The target is a YCII-related domain-containing protein from Lonsdalea britannica.

Target sequence: MGIYIVRMDHPDGTGWNTHVAEHVRYLQGLIKAGRLIASGLLKETPLRAGFLIFSAATLDEVKAMIHGDPFTRENLIVRLDIQLWDPLFGQLADLSSQNIPAELQ

Starting nanobody, numbered sequentially along the chain: EVQLQESGGGLVQAGGSLRLSCAASGSNISTYNMGWYRQAPGKQREVVAVIASSGEAFYVDSVKGRFTISRDNAKNTVYLQMNSLKPEDTAVYYCNVMIDDKPARIEWGKGTLVTVSS

Folding the sequences together gives this model.
Amino acid sequence: MGIYIVRMDHPDGTGWNTHVAEHVRYLQGLIKAGRLIASGLLKETPLRAGFLIFSAATLDEVKAMIHGDPFTRENLIVRLDIQLWDPLFGQLADLSSQNIPAELQ
Amino acid sequence: EVQLQESGGGLVQAGGSLRLSCAASGSNISTYNMGWYRQAPGKQREVVAVIASSGEAFYVDSVKGRFTISRDNAKNTVYLQMNSLKPEDTAVYYCNVMIDDKPARIEWGKGTLVTVSS
Repeated sequence: MGIYIVRMDHPDGTGWNTHVAEHVRYLQGLIKAGRLIASGLLKETPLRAGFLIFSAATLDEVKAMIHGDPFTRENLIVRLDIQLWDPLFGQLADLSSQNIPAELQ
Repeated sequence: EVQLQESGGGLVQAGGSLRLSCAASGSNISTYNMGWYRQAPGKQREVVAVIASSGEAFYVDSVKGRFTISRDNAKNTVYLQMNSLKPEDTAVYYCNVMIDDKPARIEWGKGTLVTVSS
């Protein structure tokens, strides 16, 4: 299992407002299933944007969970960045590999 | 420009099975995530299953253990095997593909009707 950080940007207009409630319900289902660790708004960005932290075995699994998102259904994701992340230090360190490379010691 | 055409829908009694097919043309689907959504009368389309380009599958809870999504990249086709069908599975089923370039975008098939009678 790995930790994936995700940034999604949404287009201007009314689409976000129309579908955000369904999107939040979808994310809450992923949280209950242990697939989504955190989700929130990015602030002070040129477009509305979200930041999500997934627990998944592969990049493709994260893409599949995003594929099921109502925002994907409605073509409301204009930028999607997904990155495998090793949270080695801090309050999320229990989620990490716990294998600190020598150059960071 | 992927074009998607579903087939295999029909009328079936509860407890029965159907296999849906989604034939893709215009582009090779081997690198894309493919999915099945459904829309029941008076409801919005909802995700049923998604299959990654790797072959890994994701299902909503209501269909786990009963439905199987699969892909045959050589035939440029995605399948949904639906077993132990229930009346609440009645819907128009849509195949789709996620184009995961920036921006992320989804292309839809035309749909195939599945009616499950009690």

All structures and binding effects here are predicted rather than measured, and may be mistaken.

On a budget for predicted improvements only, does V50D/S53H qualify? In the binder's CDR2, V50 rests against the target's A64 and H67, and S53 hydrogen-bonds to its D60. It doesn't: predicted binding falls sharply, and no reliable complex emerges. Burying a charge beside A64 is probably costly, though the histidine may share the blame.

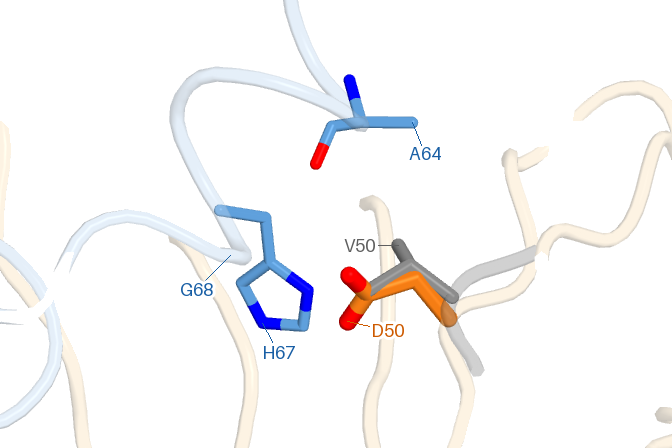
V50D near the target's A64, H67 and G68, with the old side chain gray, the new one orange and target residues blue. Each close-up shows one of several predicted models, with close polar atoms joined by dashes; a bond that most other predictions lack is treated as absent in the text.

Does the modelled binder attach better after I106L? This CDR3 isoleucine touches the target's H67, T72 and R73. Yes, it attaches better, and this mutant becomes the incumbent, the design to beat. Leucine keeps H67 and T72 but lets go of R73, and the binder's M98 loses T72. Those contacts don't explain the gain; leucine's shape may simply fit more comfortably.

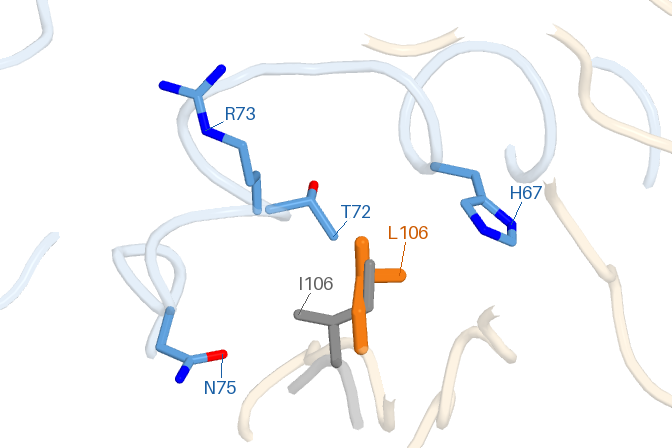
I106L beside the target's H67, T72 and R73.

Is predicted binding enhanced by N33Y? CDR1's N33 hydrogen-bonds to the backbone of the target's D60 and touches A64. No, it is greatly diminished, with no trustworthy pose. A rigid aromatic ring may be too bulky against this helix.

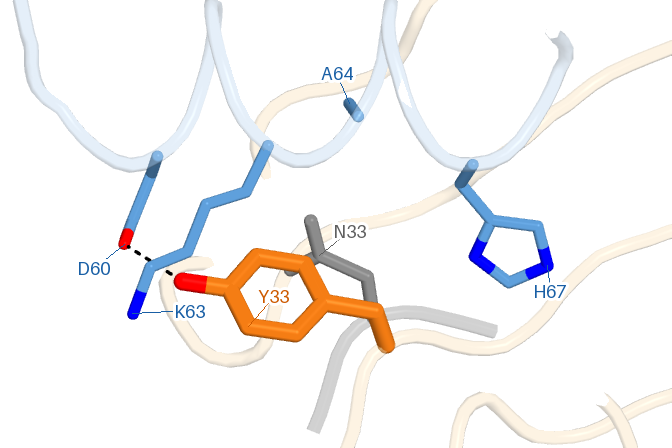
N33Y near the target's D60, A64 and H67.

Weaker or stronger in the prediction: the binder with M34N? This CDR1 methionine only grazes the target's H67. Neither, so the incumbent stays. Asparagine grazes H67 too, suggesting the position matters little, although the binder's Q44 loses a hydrogen bond to the target's R73.

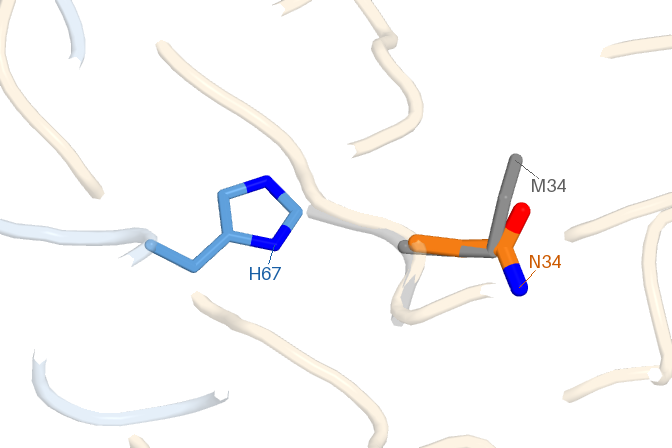
M34N near the target's H67.

Does F58L/L106Y earn a place by raising predicted binding? CDR2's F58 covers the target's E61, A64 and M65, while L106 meets H67 and T72. It doesn't; binding goes far down, and the placement becomes uncertain. Tyrosine could crowd its site, or leucine could leave too much helix uncovered.

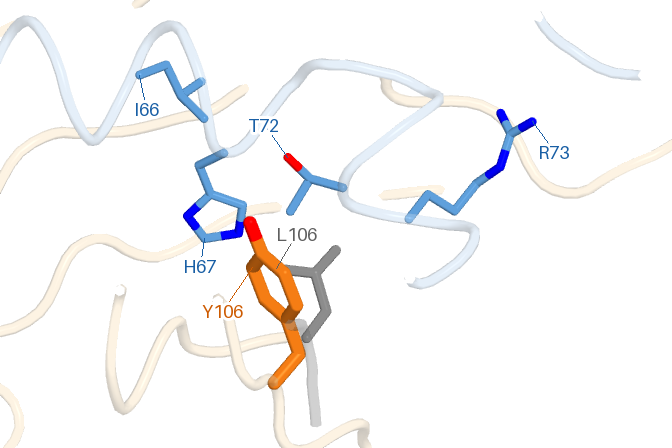
L106Y among the target's I66, H67, T72 and R73.

After V50W/L106Q, is the binder expected to hold on better? Both original residues touch the target's H67, with V50 also on A64 and L106 on T72. No, it holds far less well, without a dependable pose. Tryptophan may overfill a valine-sized space, while glutamine makes a hydrophobic contact polar.

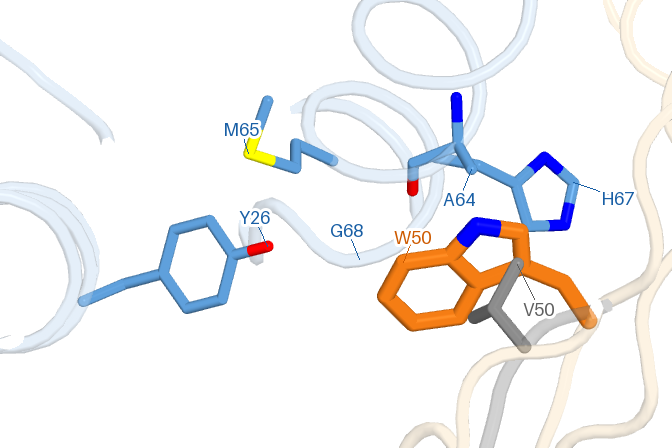
V50W near the target's A64, H67 and G68.

Does G35E enhance computed binding? CDR1's G35 just brushes the target's H67. No, it greatly diminishes it, and no convincing complex forms. Glycine probably leaves room for H67 that a long, charged side chain would take away.

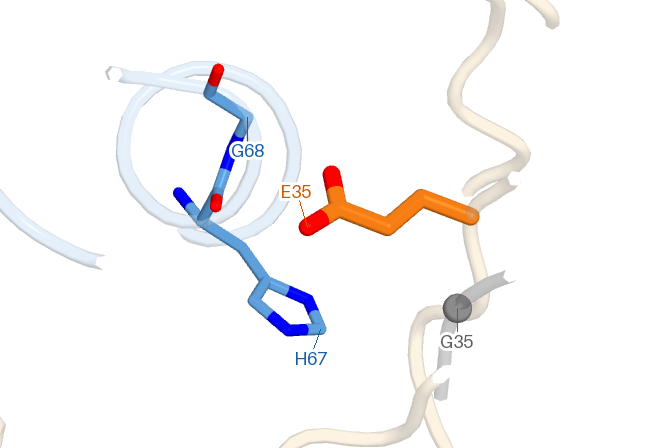
G35E beside the target's H67 and G68.

Is A104G/L106I predicted to be weaker or stronger? CDR3's A104 touches the target's I77 and L80 and shares a backbone hydrogen bond with I77; L106 lies against H67 and T72. Weaker. Isoleucine keeps both contacts, but glycine loses alanine's and merely skims N75. A floppier loop could be responsible, although the return to isoleucine may be enough by itself.

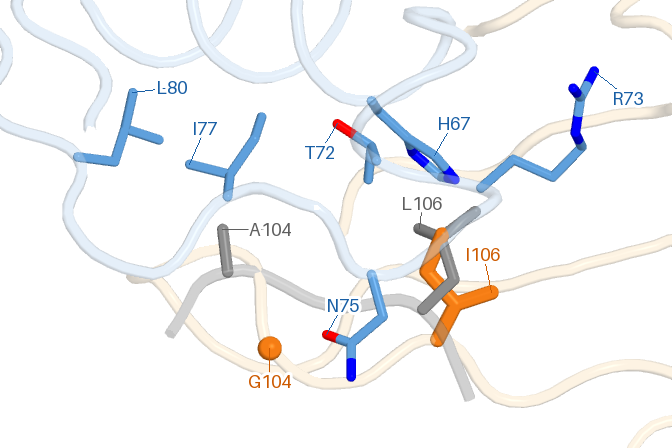
A104G/L106I near the target's H67, T72, I77 and L80.

If only predicted gains are worth paying for, does L106Q alone qualify? The leucine it replaces sits against the target's H67 and T72. It doesn't; binding drops steeply, leaving no credible pose. In this background, a polar amide seems a poor substitute for leucine's hydrophobic surface.

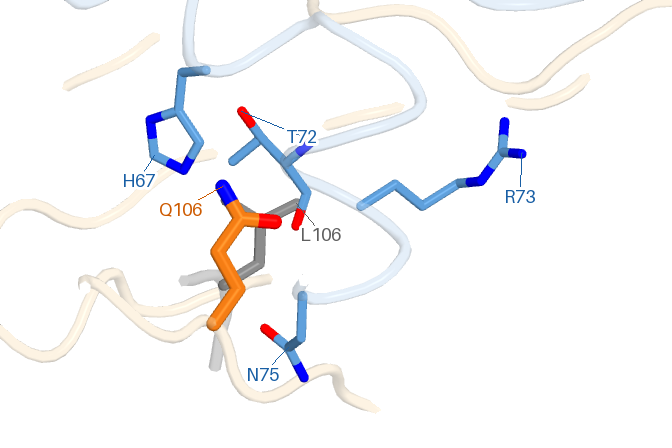
L106Q near the target's H67, T72 and N75.

Does the modelled binder attach better with N33I/K102D? N33 has its hydrogen bond to the target's D60 backbone and its contact with A64, while CDR3's K102 has no consistent partner. No, it attaches much less well and finds no settled position. Isoleucine's branching close to the backbone may fit badly, but the charge reversal could also be at fault.

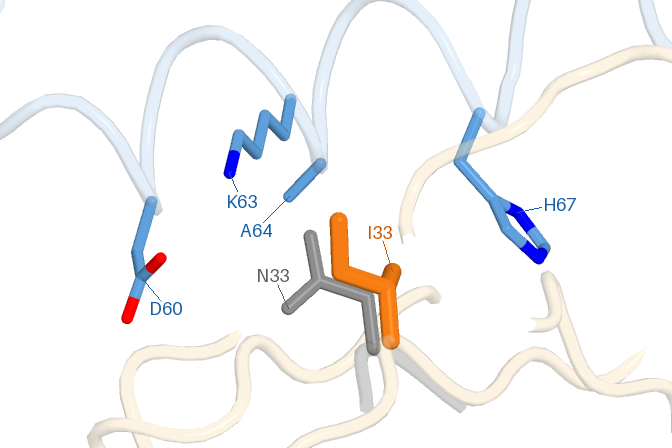
N33I near the target's D60, K63 and A64.

Is predicted binding enhanced by N96H/K102R? CDR3's N96 hydrogen-bonds to the target's H67, and K102 lacks a lasting contact. No, it is sharply diminished, with no reliable arrangement. A larger ring at 96 plausibly disrupts that hydrogen bond, though arginine's part is untested.

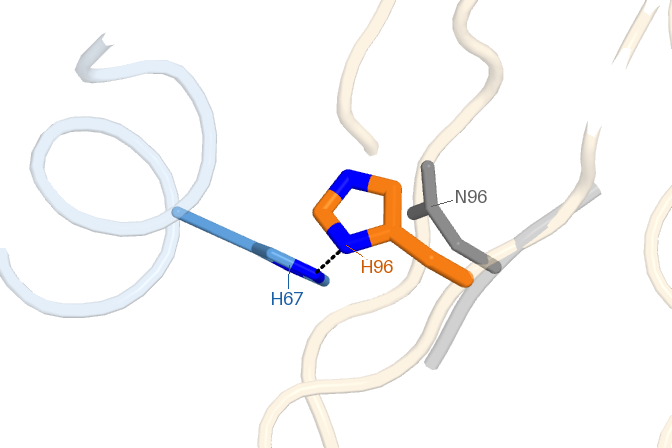
N96H beside the target's H67.

Weaker or stronger, as computed: the binder with M34R/S53E? M34 lightly touches the target's H67, and S53 hydrogen-bonds to D60. Neither, and the incumbent remains. Arginine stays marginal, glutamate brings a like charge near D60, and the binder's M98 picks up the target's K63. The serine's hydrogen bond appears dispensable.

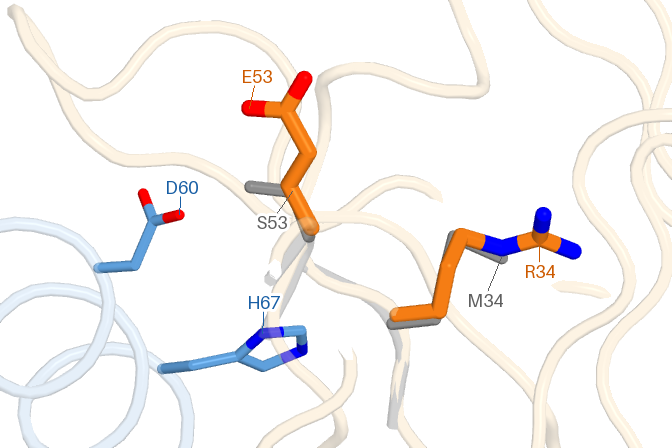
M34R/S53E near the target's D60 and H67.

Does F58V/D100E make the cut as a predicted improvement? F58 spans the target's E61, A64 and M65, and CDR3's D100 forms a salt bridge with its K63. It doesn't; binding is flat. Glutamate preserves the bridge, while valine retains only M65. The binder's S54 gains a contact with the target's D60, perhaps offsetting some of the loss.

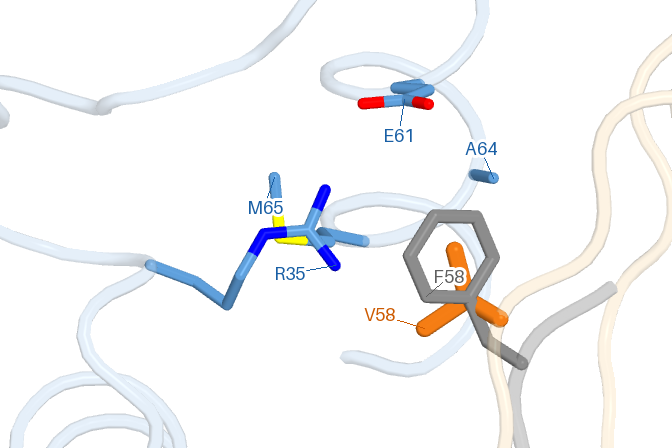
F58V near the target's E61, A64 and M65.

Is the binder expected to attach better after A52R/R105H? CDR2's A52 sits against the target's D60, and CDR3's R105 brushes T72 and N75. No, it attaches far less well, and its pose is unresolved. Arginine might seem a natural partner for D60 but may not fit alanine's space; the histidine could contribute too.

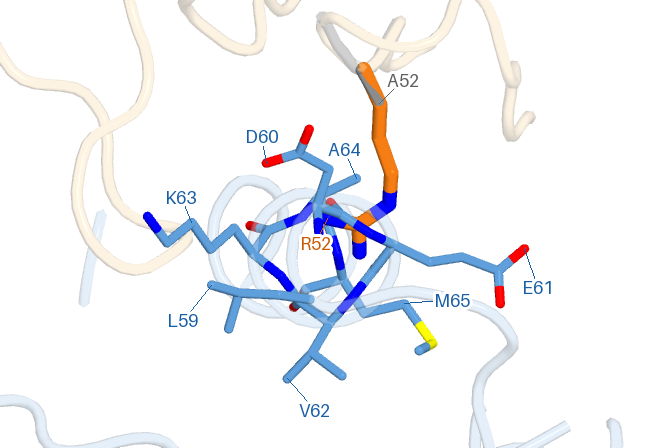
A52R laid onto the earlier design's pose, near the target's D60, E61 and K63.

Does N33M/L106Q enhance predicted binding? N33 meets the target's D60 backbone and A64, and L106 meets H67 and T72. Yes, it does, making this mutant the incumbent. The pose shifts: methionine reaches along D60, K63 and H67, while glutamine touches only T72. Because L106Q alone fared so badly, the rescue points to M33. Its flexible, unbranched chain may follow the helix in a way tyrosine and isoleucine cannot.

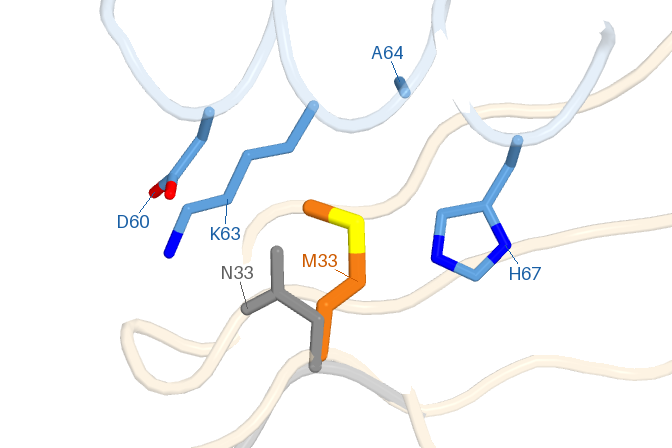
N33M near the target's D60, K63 and H67, with the old binder laid onto the new pose.

Is the modelled binder weaker or stronger with A104L/Q106L? A104 now touches the target's V78 and R79, with a backbone hydrogen bond to V78, and Q106 touches T72. Stronger, so both replacements carry forward. L104 nestles against T72, I77 and L80, and its backbone bonds to I77. L106 regains H67 and adds a backbone hydrogen bond to N75. More buried hydrophobic surface is the likely reason, though neither leucine can take sole credit.

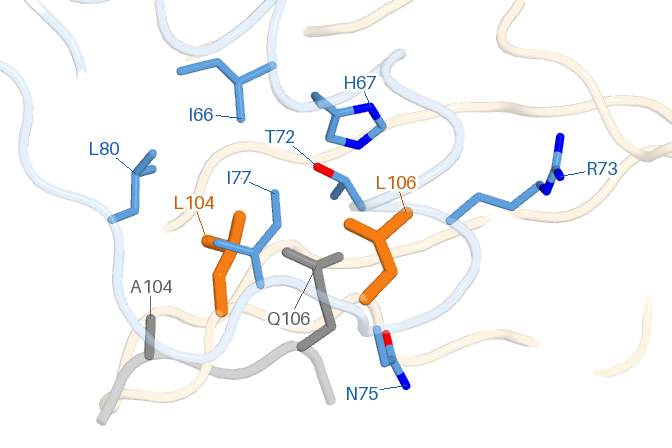
A104L/Q106L among the target's H67, T72, N75, I77 and L80.

With funds only for better predicted binding, does P103Q/L106I qualify? CDR3's P103 leans on the target's V78, while L106 touches H67 and T72 and bonds to N75. It doesn't; binding goes down. Glutamine scarcely reaches V78, isoleucine trades H67 for R73, and the binder's L104 loses both T72 and its bond to I77. Proline may have braced the loop, but isoleucine has trailed leucine before.

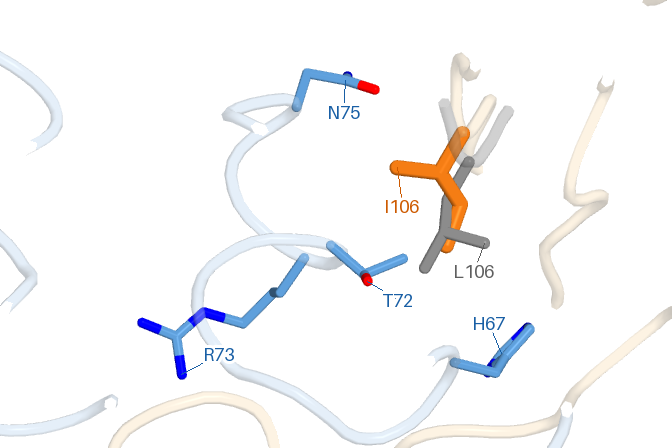
L106I near the target's H67, T72, R73 and N75.

Does the binder attach better in the model after E56S/L104A? CDR2's E56 sits near the like-charged D60 of the target, and L104 contacts T72, I77 and L80. No, it attaches much less well. Serine finds no regular partner, and alanine keeps only its side-chain contact with I77. Since removing a repulsion ought to help, the lost leucine is the likelier cause, though the two aren't separated.

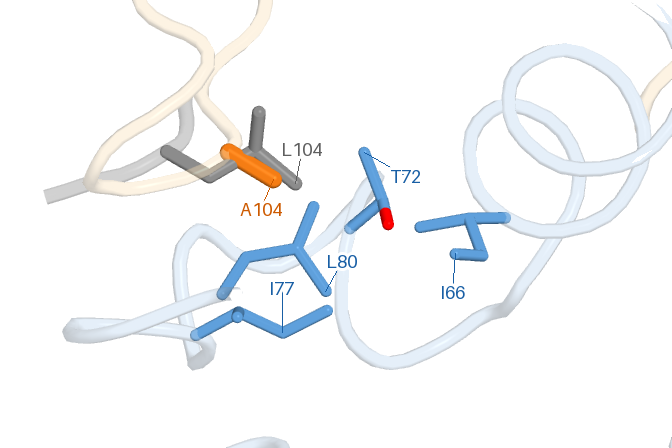
L104A near the target's T72, I77 and L80.

Is predicted binding enhanced by F58L alone? The binder's F58 now lies across the target's D60, E61 and A64. No, it is diminished. Leucine keeps only A64, and the binder's E56 and K64 end up near like charges, the target's E61 and R35. The ring's broad coverage seems useful in this pose, although valine was tolerated earlier alongside D100E.

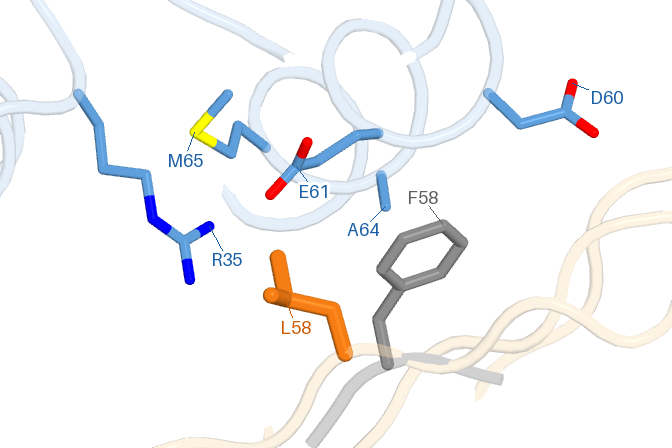
F58L near the target's D60, E61 and A64.

The best design overall carries N33M/A104L/I106L and is predicted to bind far better than the starting nanobody, with a confidently modelled interface.

Final sequence: EVQLQESGGGLVQAGGSLRLSCAASGSNISTYMMGWYRQAPGKQREVVAVIASSGEAFYVDSVKGRFTISRDNAKNTVYLQMNSLKPEDTAVYYCNVMIDDKPLRLEWGKGTLVTVSS

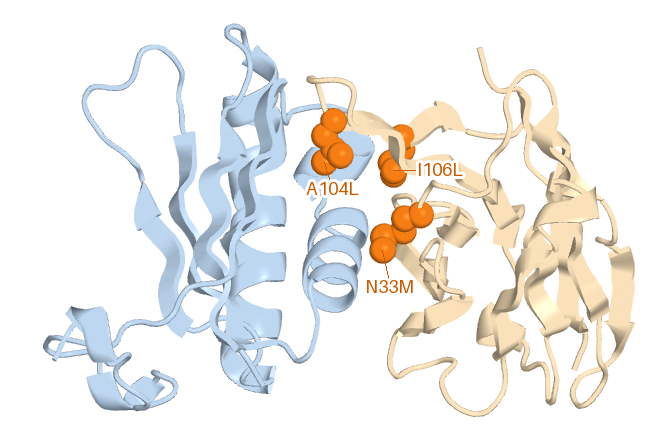
The final complex, with the target pale blue, the binder pale orange and side chains that differ from the start as orange spheres.

For this target, the predictions favor hydrophobic side chains of the right shape over two neighboring areas. Along the target's helical stretch from D60 to G68, they favor a flexible methionine at binder position 33 and phenylalanine at 58, with compact G35, V50 and A52 left in place. The target's H67 is the hub, touched by the binder's M33, V50, M98 and L106 and hydrogen-bonded by N96 and, through its backbone, by Y37.

Over the target's T72, I77 and L80, the predictions favor leucines at binder positions 104 and 106, backed by backbone hydrogen bonds to I77 and N75, with P103 against V78. The framework residues Y37, Q44, R45 and W108 gather around the target's R73.

Binder positions 34 and 53 look more forgiving. The predictions argue against added bulk or charge at 35, 50 and 52, tyrosine or isoleucine at 33, and shrinking 104, though much of that evidence comes from paired replacements. Context matters too: glutamine at 106 is heavily penalized with asparagine at 33, yet tolerated with methionine there.